# Sequence variants of a minibinder against a DUF2023 domain-containing protein

The target is a bacterial DUF2023 domain-containing protein.

Target sequence: MDDGVKKSFIKYNYELFAHHLYELDKGLRHLVLHTAPIEVVDDMIRKLKKNDVPFHIQELSCGKINLFFGERECVETIKKFKNKALNKYTPEEDFILGILLGYDPLKQTKRYLKFKNACLAIEKYEKDEMNIY

Starting binder sequence: GSFFKDNRLVLYIKDDGKTVAAVDDKTDEALSFPSPEAFVDFRKENGLDKNIILKNVGVYSKDGSDKDEEEIKENFLKFLKKEFGDNLIYKDQR

Backbone model:
Amino acid sequence: MDDGVKKSFIKYNYELFAHHLYELDKGLRHLVLHTAPIEVVDDMIRKLKKNDVPFHIQELSCGKINLFFGERECVETIKKFKNKALNKYTPEEDFILGILLGYDPLKQTKRYLKFKNACLAIEKYEKDEMNIY
Amino acid sequence: GSFFKDNRLVLYIKDDGKTVAAVDDKTDEALSFPSPEAFVDFRKENGLDKNIILKNVGVYSKDGSDKDEEEIKENFLKFLKKEFGDNLIYKDQR
């Protein structure tokens, strides 16, 4: 990655983090999920610790991390989902995350039903295939 | 039957790159297919291959899987765009 492009990306990524931290401080959010390159995580953790904000770090396979921060109860809930990528969440975990992030509850409910029904359809197919053998 | 009359879908692919579940966005009814090709064939055979709107595409994975799900999702989307061309619109929303 070109150093100028990387430096600019890091700056914008931290600015977004700082904006979300401001929103959390104002009570506009209760949980923030921020994806960042590993190179800037120490600066973000330092800021969170200085402001006494609970957090949890999930390492990703692409040199990035997911940083969850906000209300203690929200962060503790996310910790229960095991340290896994978001696309490995169950429909229930995905729904809980959407609610905690402050997304529209009706949109998250509709998303849940589609995700759950897809999972059930795949599981039924696998069960039926095994029974044939 | 005559389900999937709405052209708005949510798709999931299993982490083996094979089994596909398609969910009708209006009814939440879901069907499974043994492969991406089977899903495409079903749409084409039933005249459902035009003006397709994908509301979301995800990967079904069992807990503890170490598969690269982002690559699987990207390959699936690439295949769908190849097969449907301009008849496919993908709008990923949370």

All structures and binding effects described here are computed predictions rather than measurements.

## Round 1: A30V

A30V is annotated as affinity-reducing in the prediction. Binder Ala30, on strand 3, rests against target Asn117. With the branched valine in its place, the complex cannot be modeled reliably, so there are no new contacts to explain the loss. The starting binder remains the parent sequence.

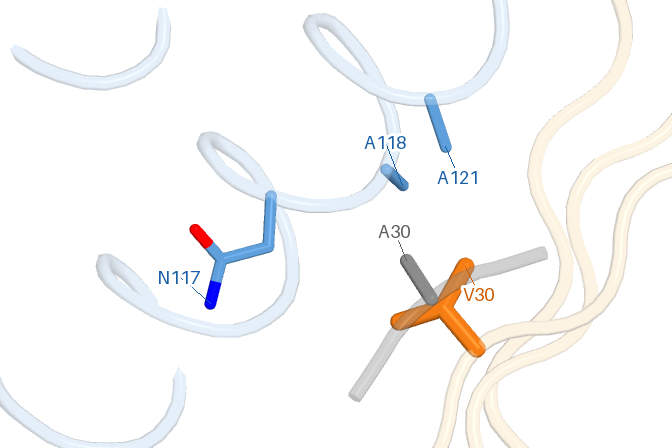
A30V near target Asn117, Ala118 and Ala121, with the old side chain in gray, the new one in orange and target residues in blue. The close-ups each come from a single predicted structure, whose polar contacts are dashed; only those that persist from model to model count as bonds in the text.

## Round 2: D25E/L31M

The D25E/L31M variant shows essentially unchanged predicted binding. Binder loop residue Asp25 lies against target Lys114, forming a salt bridge and a backbone hydrogen bond, whereas the longer glutamate keeps only the packing. On strand 3, binder Leu31 grazes target Ala121, and methionine makes no consistent contact. Neither mutation is retained.

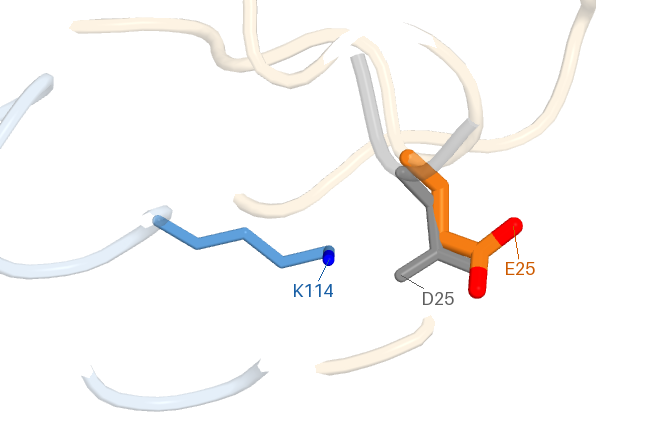
D25E beside target Lys114.

## Round 3: D25E

Taken alone, the D25E variant may well bind as tightly as the parent sequence, according to the prediction. Binder Glu25 keeps both the packing and the backbone hydrogen bond with target Lys114 but again lacks the salt bridge, suggesting that this ion pair contributes little. The parent sequence keeps Asp25.

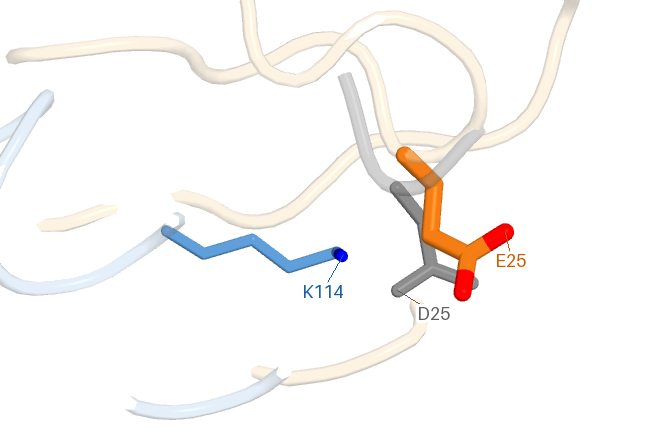
The D25E mutation and target Lys114.

## Round 4: E69Y

Relative to the parent sequence, E69Y seems to strongly favor complex formation in the model. Binder Glu69, on helix 2, packs against target Asn87 and Lys88 and hydrogen-bonds to Asn87. Tyrosine gives up the hydrogen bond but contacts both residues, and its broad ring plausibly covers them better at a lower cost in desolvation. Elsewhere, binder Lys14 gains contact with target Ile122. E69Y is carried forward.

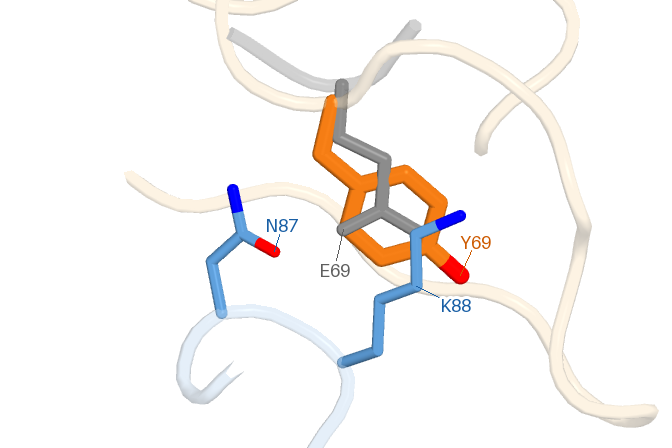
E69Y beside target Asn87 and Lys88.

## Round 5: G58R

The predicted annotation for G58R is strongly affinity-reducing. Binder Gly58, on strand 4, has no persistent target contact. Arginine reaches target Phe115 and forms a salt bridge with Asp94, but also brings its positive charge close to target Arg111. Despite some gains elsewhere, target Lys114 loses its packing with binder Val10 and its backbone hydrogen bond with binder Asp25. Uncompensated repulsion may contribute to the decline, and the mutation is set aside.

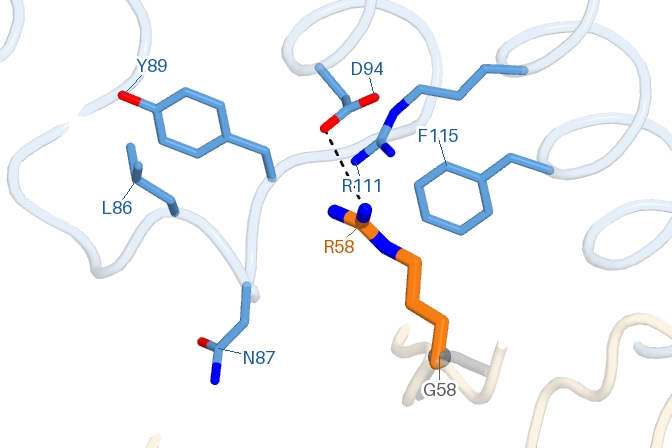
G58R among target residues including Asp94, Arg111 and Phe115.

## Round 6: Y60L

The Y60L variant shows much poorer predicted binding. Binder Tyr60, on strand 4, lies across target Cys119, Ile122 and Glu123 and hydrogen-bonds to Glu123. The shorter leucine contacts only target Phe115 and Cys119, and hydrogen bonds from binder Lys67 and Arg94 also disappear. The reach and hydroxyl group of tyrosine appear to suit this partly polar site, and Tyr60 stays.

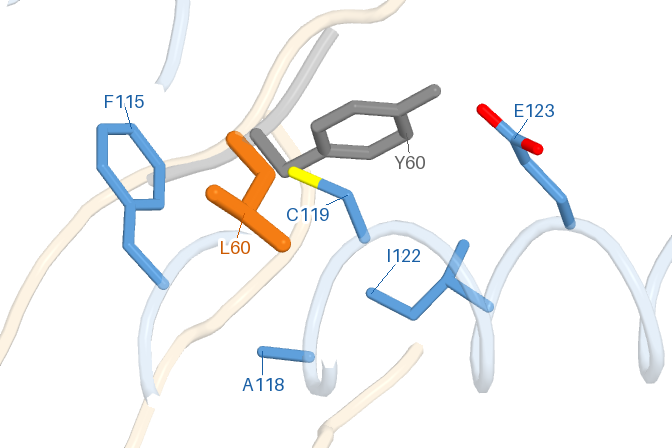
Y60L with target Phe115, Ala118, Cys119, Ile122 and Glu123.

## Round 7: Y60L/R94N

Taken as a pair, Y60L/R94N may well bind less tightly than the parent sequence in the model. Binder Leu60 again misses target Ile122 and Glu123. The binder's terminal Arg94 pairs with target Asp94 and packs against target Tyr103 and the like-charged Arg111, while asparagine keeps none of these contacts. The decline is smaller than with Y60L alone, hinting that the terminal arginine is dispensable. The parent sequence is unchanged.

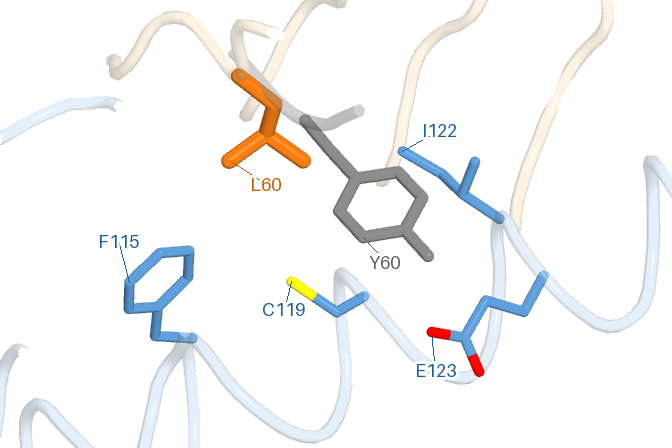
Y60L with target Phe115, Cys119, Ile122 and Glu123.

## Round 8: Y12P/A21F/A30Y

Relative to the parent sequence, Y12P/A21F/A30Y is predicted to strongly disfavor complex formation. Binder Tyr12, Ala21 and Ala30, on strands 1, 2 and 3, together cover target Phe115, Asn117, Ala118 and Ile122. The variant yields no dependable bound structure. Proline may disrupt strand hydrogen bonding, and the new aromatic rings may crowd the target helix, but these effects cannot be separated. All three mutations are dropped.

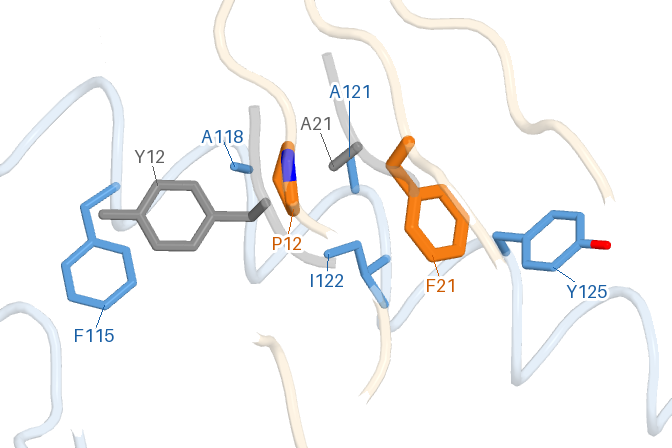
A21F and Y12P with target Phe115, Ala118, Ala121, Ile122 and Tyr125.

## Round 9: K14R

The computed annotation for K14R is affinity-neutral. Binder Lys14, on strand 1, packs against target Ile122 and Glu126 and forms a salt bridge with the latter. Arginine preserves the salt bridge but loses the packing, while binder Thr19 gains a hydrogen bond to target Glu126. Either positive side chain appears adequate, and the parent sequence keeps lysine.

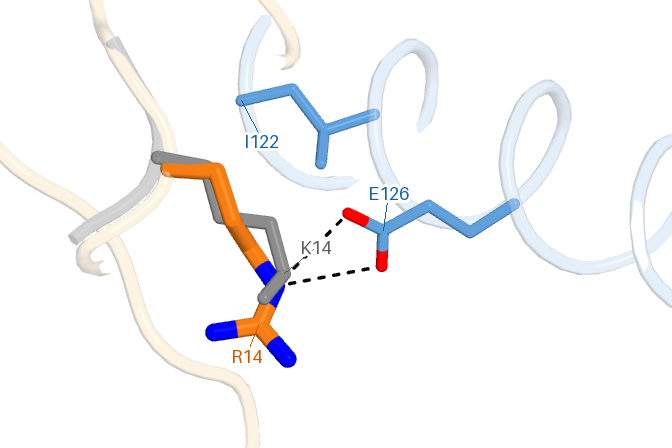
K14R beside target Ile122 and Glu126.

## Round 10: Y12Q/K14R/A30S

The Y12Q/K14R/A30S variant shows poorer modeled binding. Binder Gln12 contacts target Phe115 and Ala118, as tyrosine does, and binder Arg14 pairs with target Glu126. Binder Ser30 loses alanine's contact with target Asn117, which also loses its backbone hydrogen bond with binder Asp28. Because K14R alone is neutral, the cost probably comes from Y12Q, A30S or both, which put more polar groups against a largely nonpolar surface. The variant is not retained.

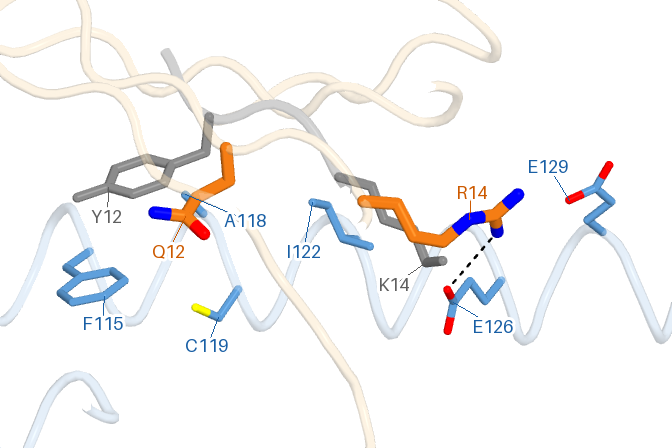
Y12Q and K14R with target residues including Phe115, Ala118, Ile122 and Glu126.

## Round 11: D25H/A30L/P34I

Taken as a whole, the D25H/A30L/P34I variant may well bind far less tightly than the parent sequence, by prediction. Binder His25 touches target Lys114 without aspartate's polar bonds. Binder Leu30 extends beyond target Asn117 to Ala118 and Ala121, and loop residue Ile34 adds target Ile132 and Tyr133 to proline's contact with Tyr125. However, binder Val23, Asp28 and Ser32 each lose contacts, so leucine may wedge the sheet away from the target helix, although its effect is not isolated. The parent sequence stands.

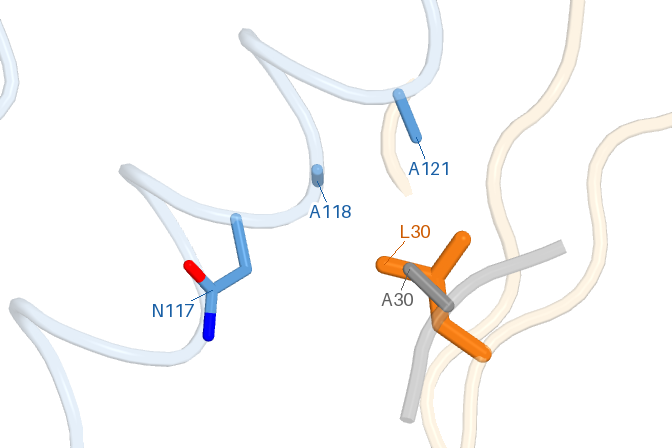
A30L with target Asn117, Ala118 and Ala121.

## Round 12: Y69Q

Relative to the parent sequence, Y69Q seems to disfavor formation of the modeled complex. Binder Gln69 still meets target Asn87 and Lys88, but binder Lys67 loses its backbone hydrogen bond to Lys88, and binder Lys14 leaves target Ile122. Both glutamine and glutamate rank below tyrosine, suggesting that this site prefers an aromatic surface to a flexible polar chain. Tyr69 is kept.

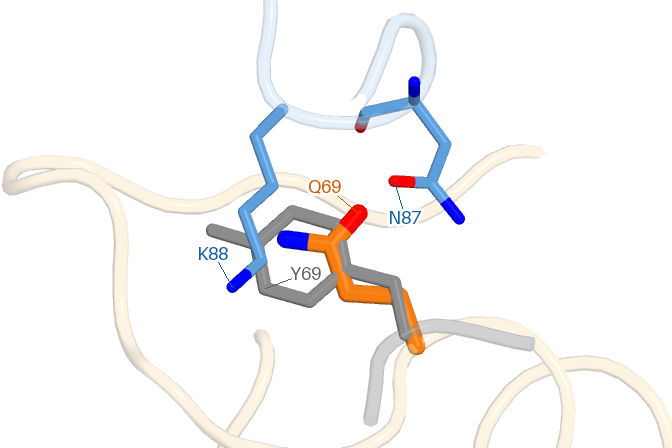
Y69Q beside target Asn87 and Lys88.

## Round 13: Y60R/Y69S

Y60R/Y69S is annotated as strongly affinity-reducing in the prediction. It removes both the binder tyrosine facing target Cys119, Ile122 and Glu123 and the one facing target Asn87 and Lys88. The binder's placement becomes too uncertain to assign new contacts, but the loss agrees with the earlier single replacements of each ring. Both tyrosines remain in the parent sequence.

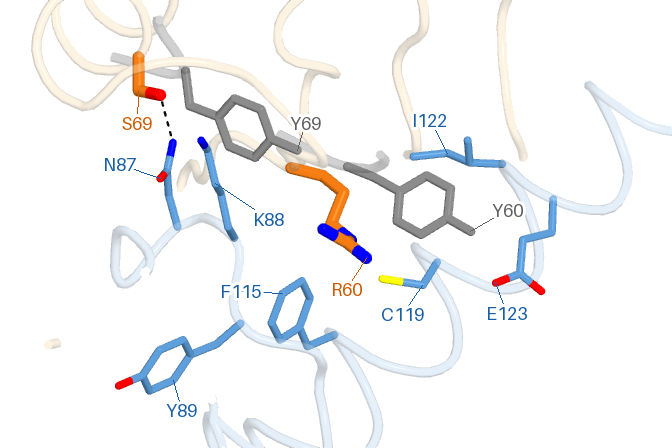
Y60R and Y69S with target residues including Asn87, Lys88, Cys119, Ile122 and Glu123.

## Round 14: A21R/V23N/D28E

The A21R/V23N/D28E variant shows much poorer computed binding. On strand 2, binder Ala21 contacts target Ala118 and Ile122, and binder Val23 contacts target Lys114 and Ala118. Binder Asp28, on strand 3, bonds to target Lys114 and Asn117. No reliable arrangement emerges for the variant. Burying charged or polar groups around target Ala118 is a plausible cause, though no single mutation can be blamed. None is carried forward.

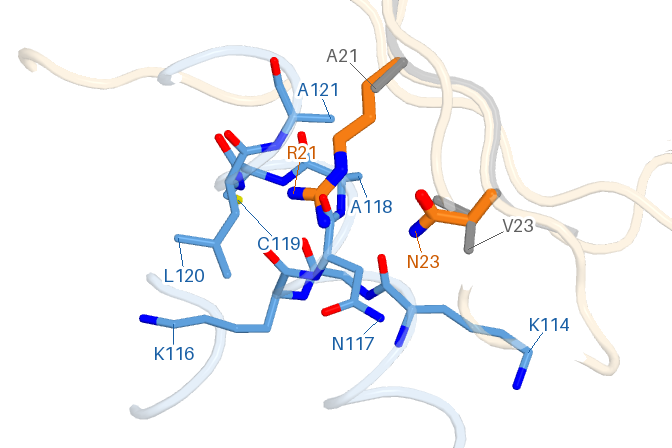
A21R and V23N, overlaid on the earlier design's pose, with target residues Lys114 through Ala121.

## Round 15: D28L/S32V

Taken together, D28L/S32V may well tighten predicted binding over the parent sequence. Binder Leu28 trades aspartate's salt bridge with target Lys114 for packing against target Leu113 and Lys114, keeping the backbone hydrogen bond to Asn117. Binder Val32 contacts target Ala121 and Tyr125, as serine does. A more hydrophobic strand 3 appears to outweigh contacts lost at binder Asp25 and Ala30, though each mutation's share is unknown. Both enter the parent sequence.

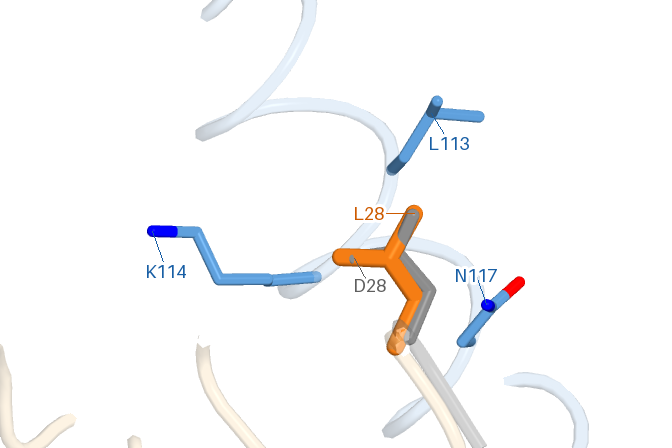
D28L with target Leu113, Lys114 and Asn117.

## Round 16: N56E/G58R

Relative to the parent sequence, N56E/G58R seems to leave predicted complex formation unaffected. On strand 4, binder Asn56 only brushes target Arg111, whereas glutamate forms a salt bridge with it. Binder Arg58 again engages target Asp94 and Phe115 close to Arg111. The glutamate may offset the repulsion suspected in round 5, although the parent sequence has also changed since then. The pair is not adopted in this round.

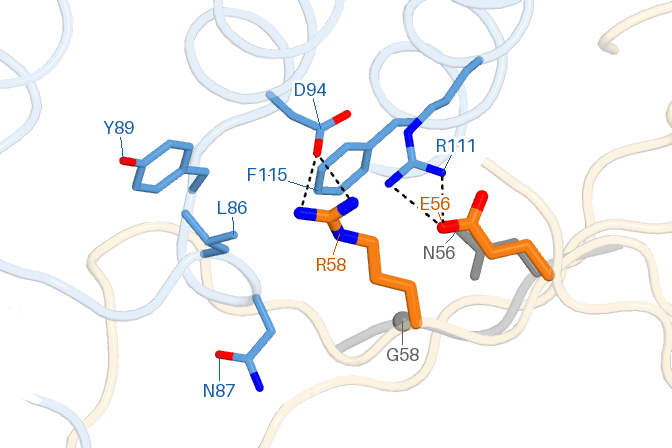
G58R and N56E with target residues including Asp94, Arg111 and Phe115.

## Round 17: V10S/N56E/G58R

The predicted annotation for V10S/N56E/G58R is affinity-enhancing. On strand 1, binder Ser10 replaces valine's packing against target Lys114 with a hydrogen bond. Binder Glu56 and Arg58 form the same salt bridges as before, and Arg58 now also hydrogen-bonds to the backbone of target Leu86 and Tyr89. Only V10S distinguishes this variant from that of round 16, so serine appears to supply the gain in this background. All three mutations are carried forward.

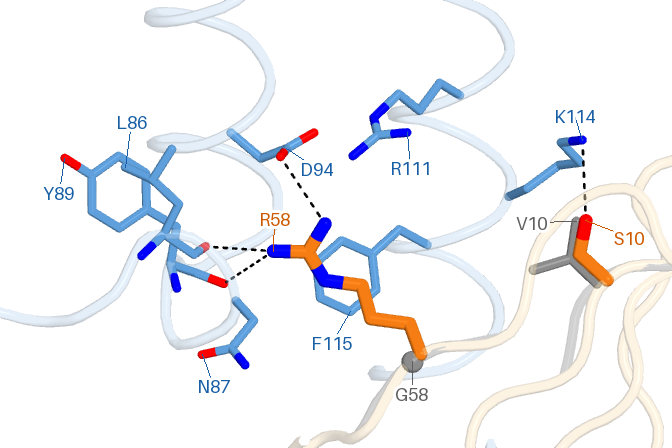
G58R and V10S with target residues including Leu86, Tyr89, Asp94, Arg111 and Lys114.

## Round 18: A30V/K91I/Q93K

The A30V/K91I/Q93K variant shows about the same predicted binding as the parent sequence. Binder Val30 turns alanine's marginal contacts with target Asn117 and Ala121 into packing, but binder Leu28 loses its backbone hydrogen bond, and binder Lys14 and Val32 leave target Ile122. In the binder's terminal loop, Ile91 stays clear of the target and Lys93 only skims target Arg111. The contacts do not explain why valine is tolerated here but not in round 1. The mutations are not retained.

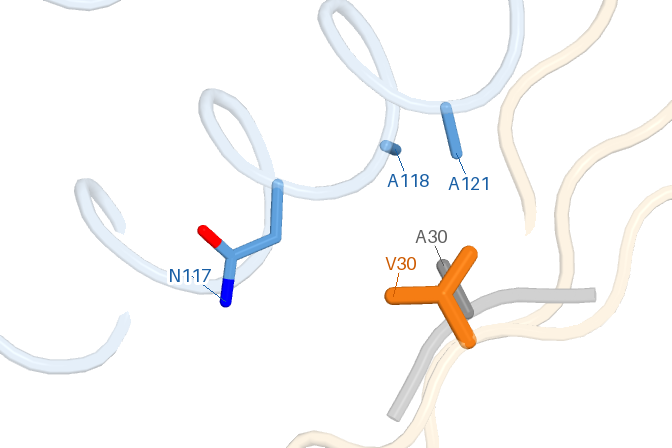
A30V with target Asn117, Ala118 and Ala121.

## The best design and what the target favors

The best design is the round 17 variant, which carries V10S/D28L/S32V/N56E/G58R/E69Y. It has a confidently modeled interface and is predicted to bind far better than the starting binder.

Final binder sequence: GSFFKDNRLSLYIKDDGKTVAAVDDKTLEALVFPSPEAFVDFRKENGLDKNIILKEVRVYSKDGSDKDYEEIKENFLKFLKKEFGDNLIYKDQR

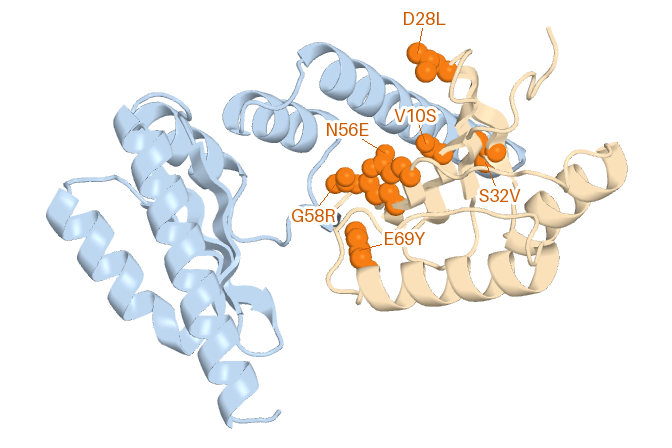
The final complex, with the target in pale blue, the binder in pale orange and side chains that differ from the start as orange spheres.

The predictions favor a binder sheet that lays a close-fitting, mostly nonpolar face along the target helix from Leu113 to Tyr125. Binder Tyr12, Ala21 and Val23 form its center around target Ala118, and hydrophobic Leu28 and Val32 improve it as a pair. Tyrosine is preferred at binder position 60, where it reaches target Ile122 and Glu123, and at position 69, where it covers target Asn87 and Lys88.

Around this face, the predictions favor matched polar groups: lysine or arginine at binder position 14 for target Glu126, and binder Ser10, Glu56 and Arg58 as a set, facing target Lys114, Arg111 and Asp94, respectively. Binder position 25 accepts either acidic residue.

The predictions disfavor replacing binder Tyr60 or Tyr69, or adding Arg58 on its own beside target Arg111. With less certainty, because the evidence comes from combined mutations, they also argue against proline or glutamine at binder position 12, large side chains at positions 21 and 30, and polar ones at positions 21 and 23.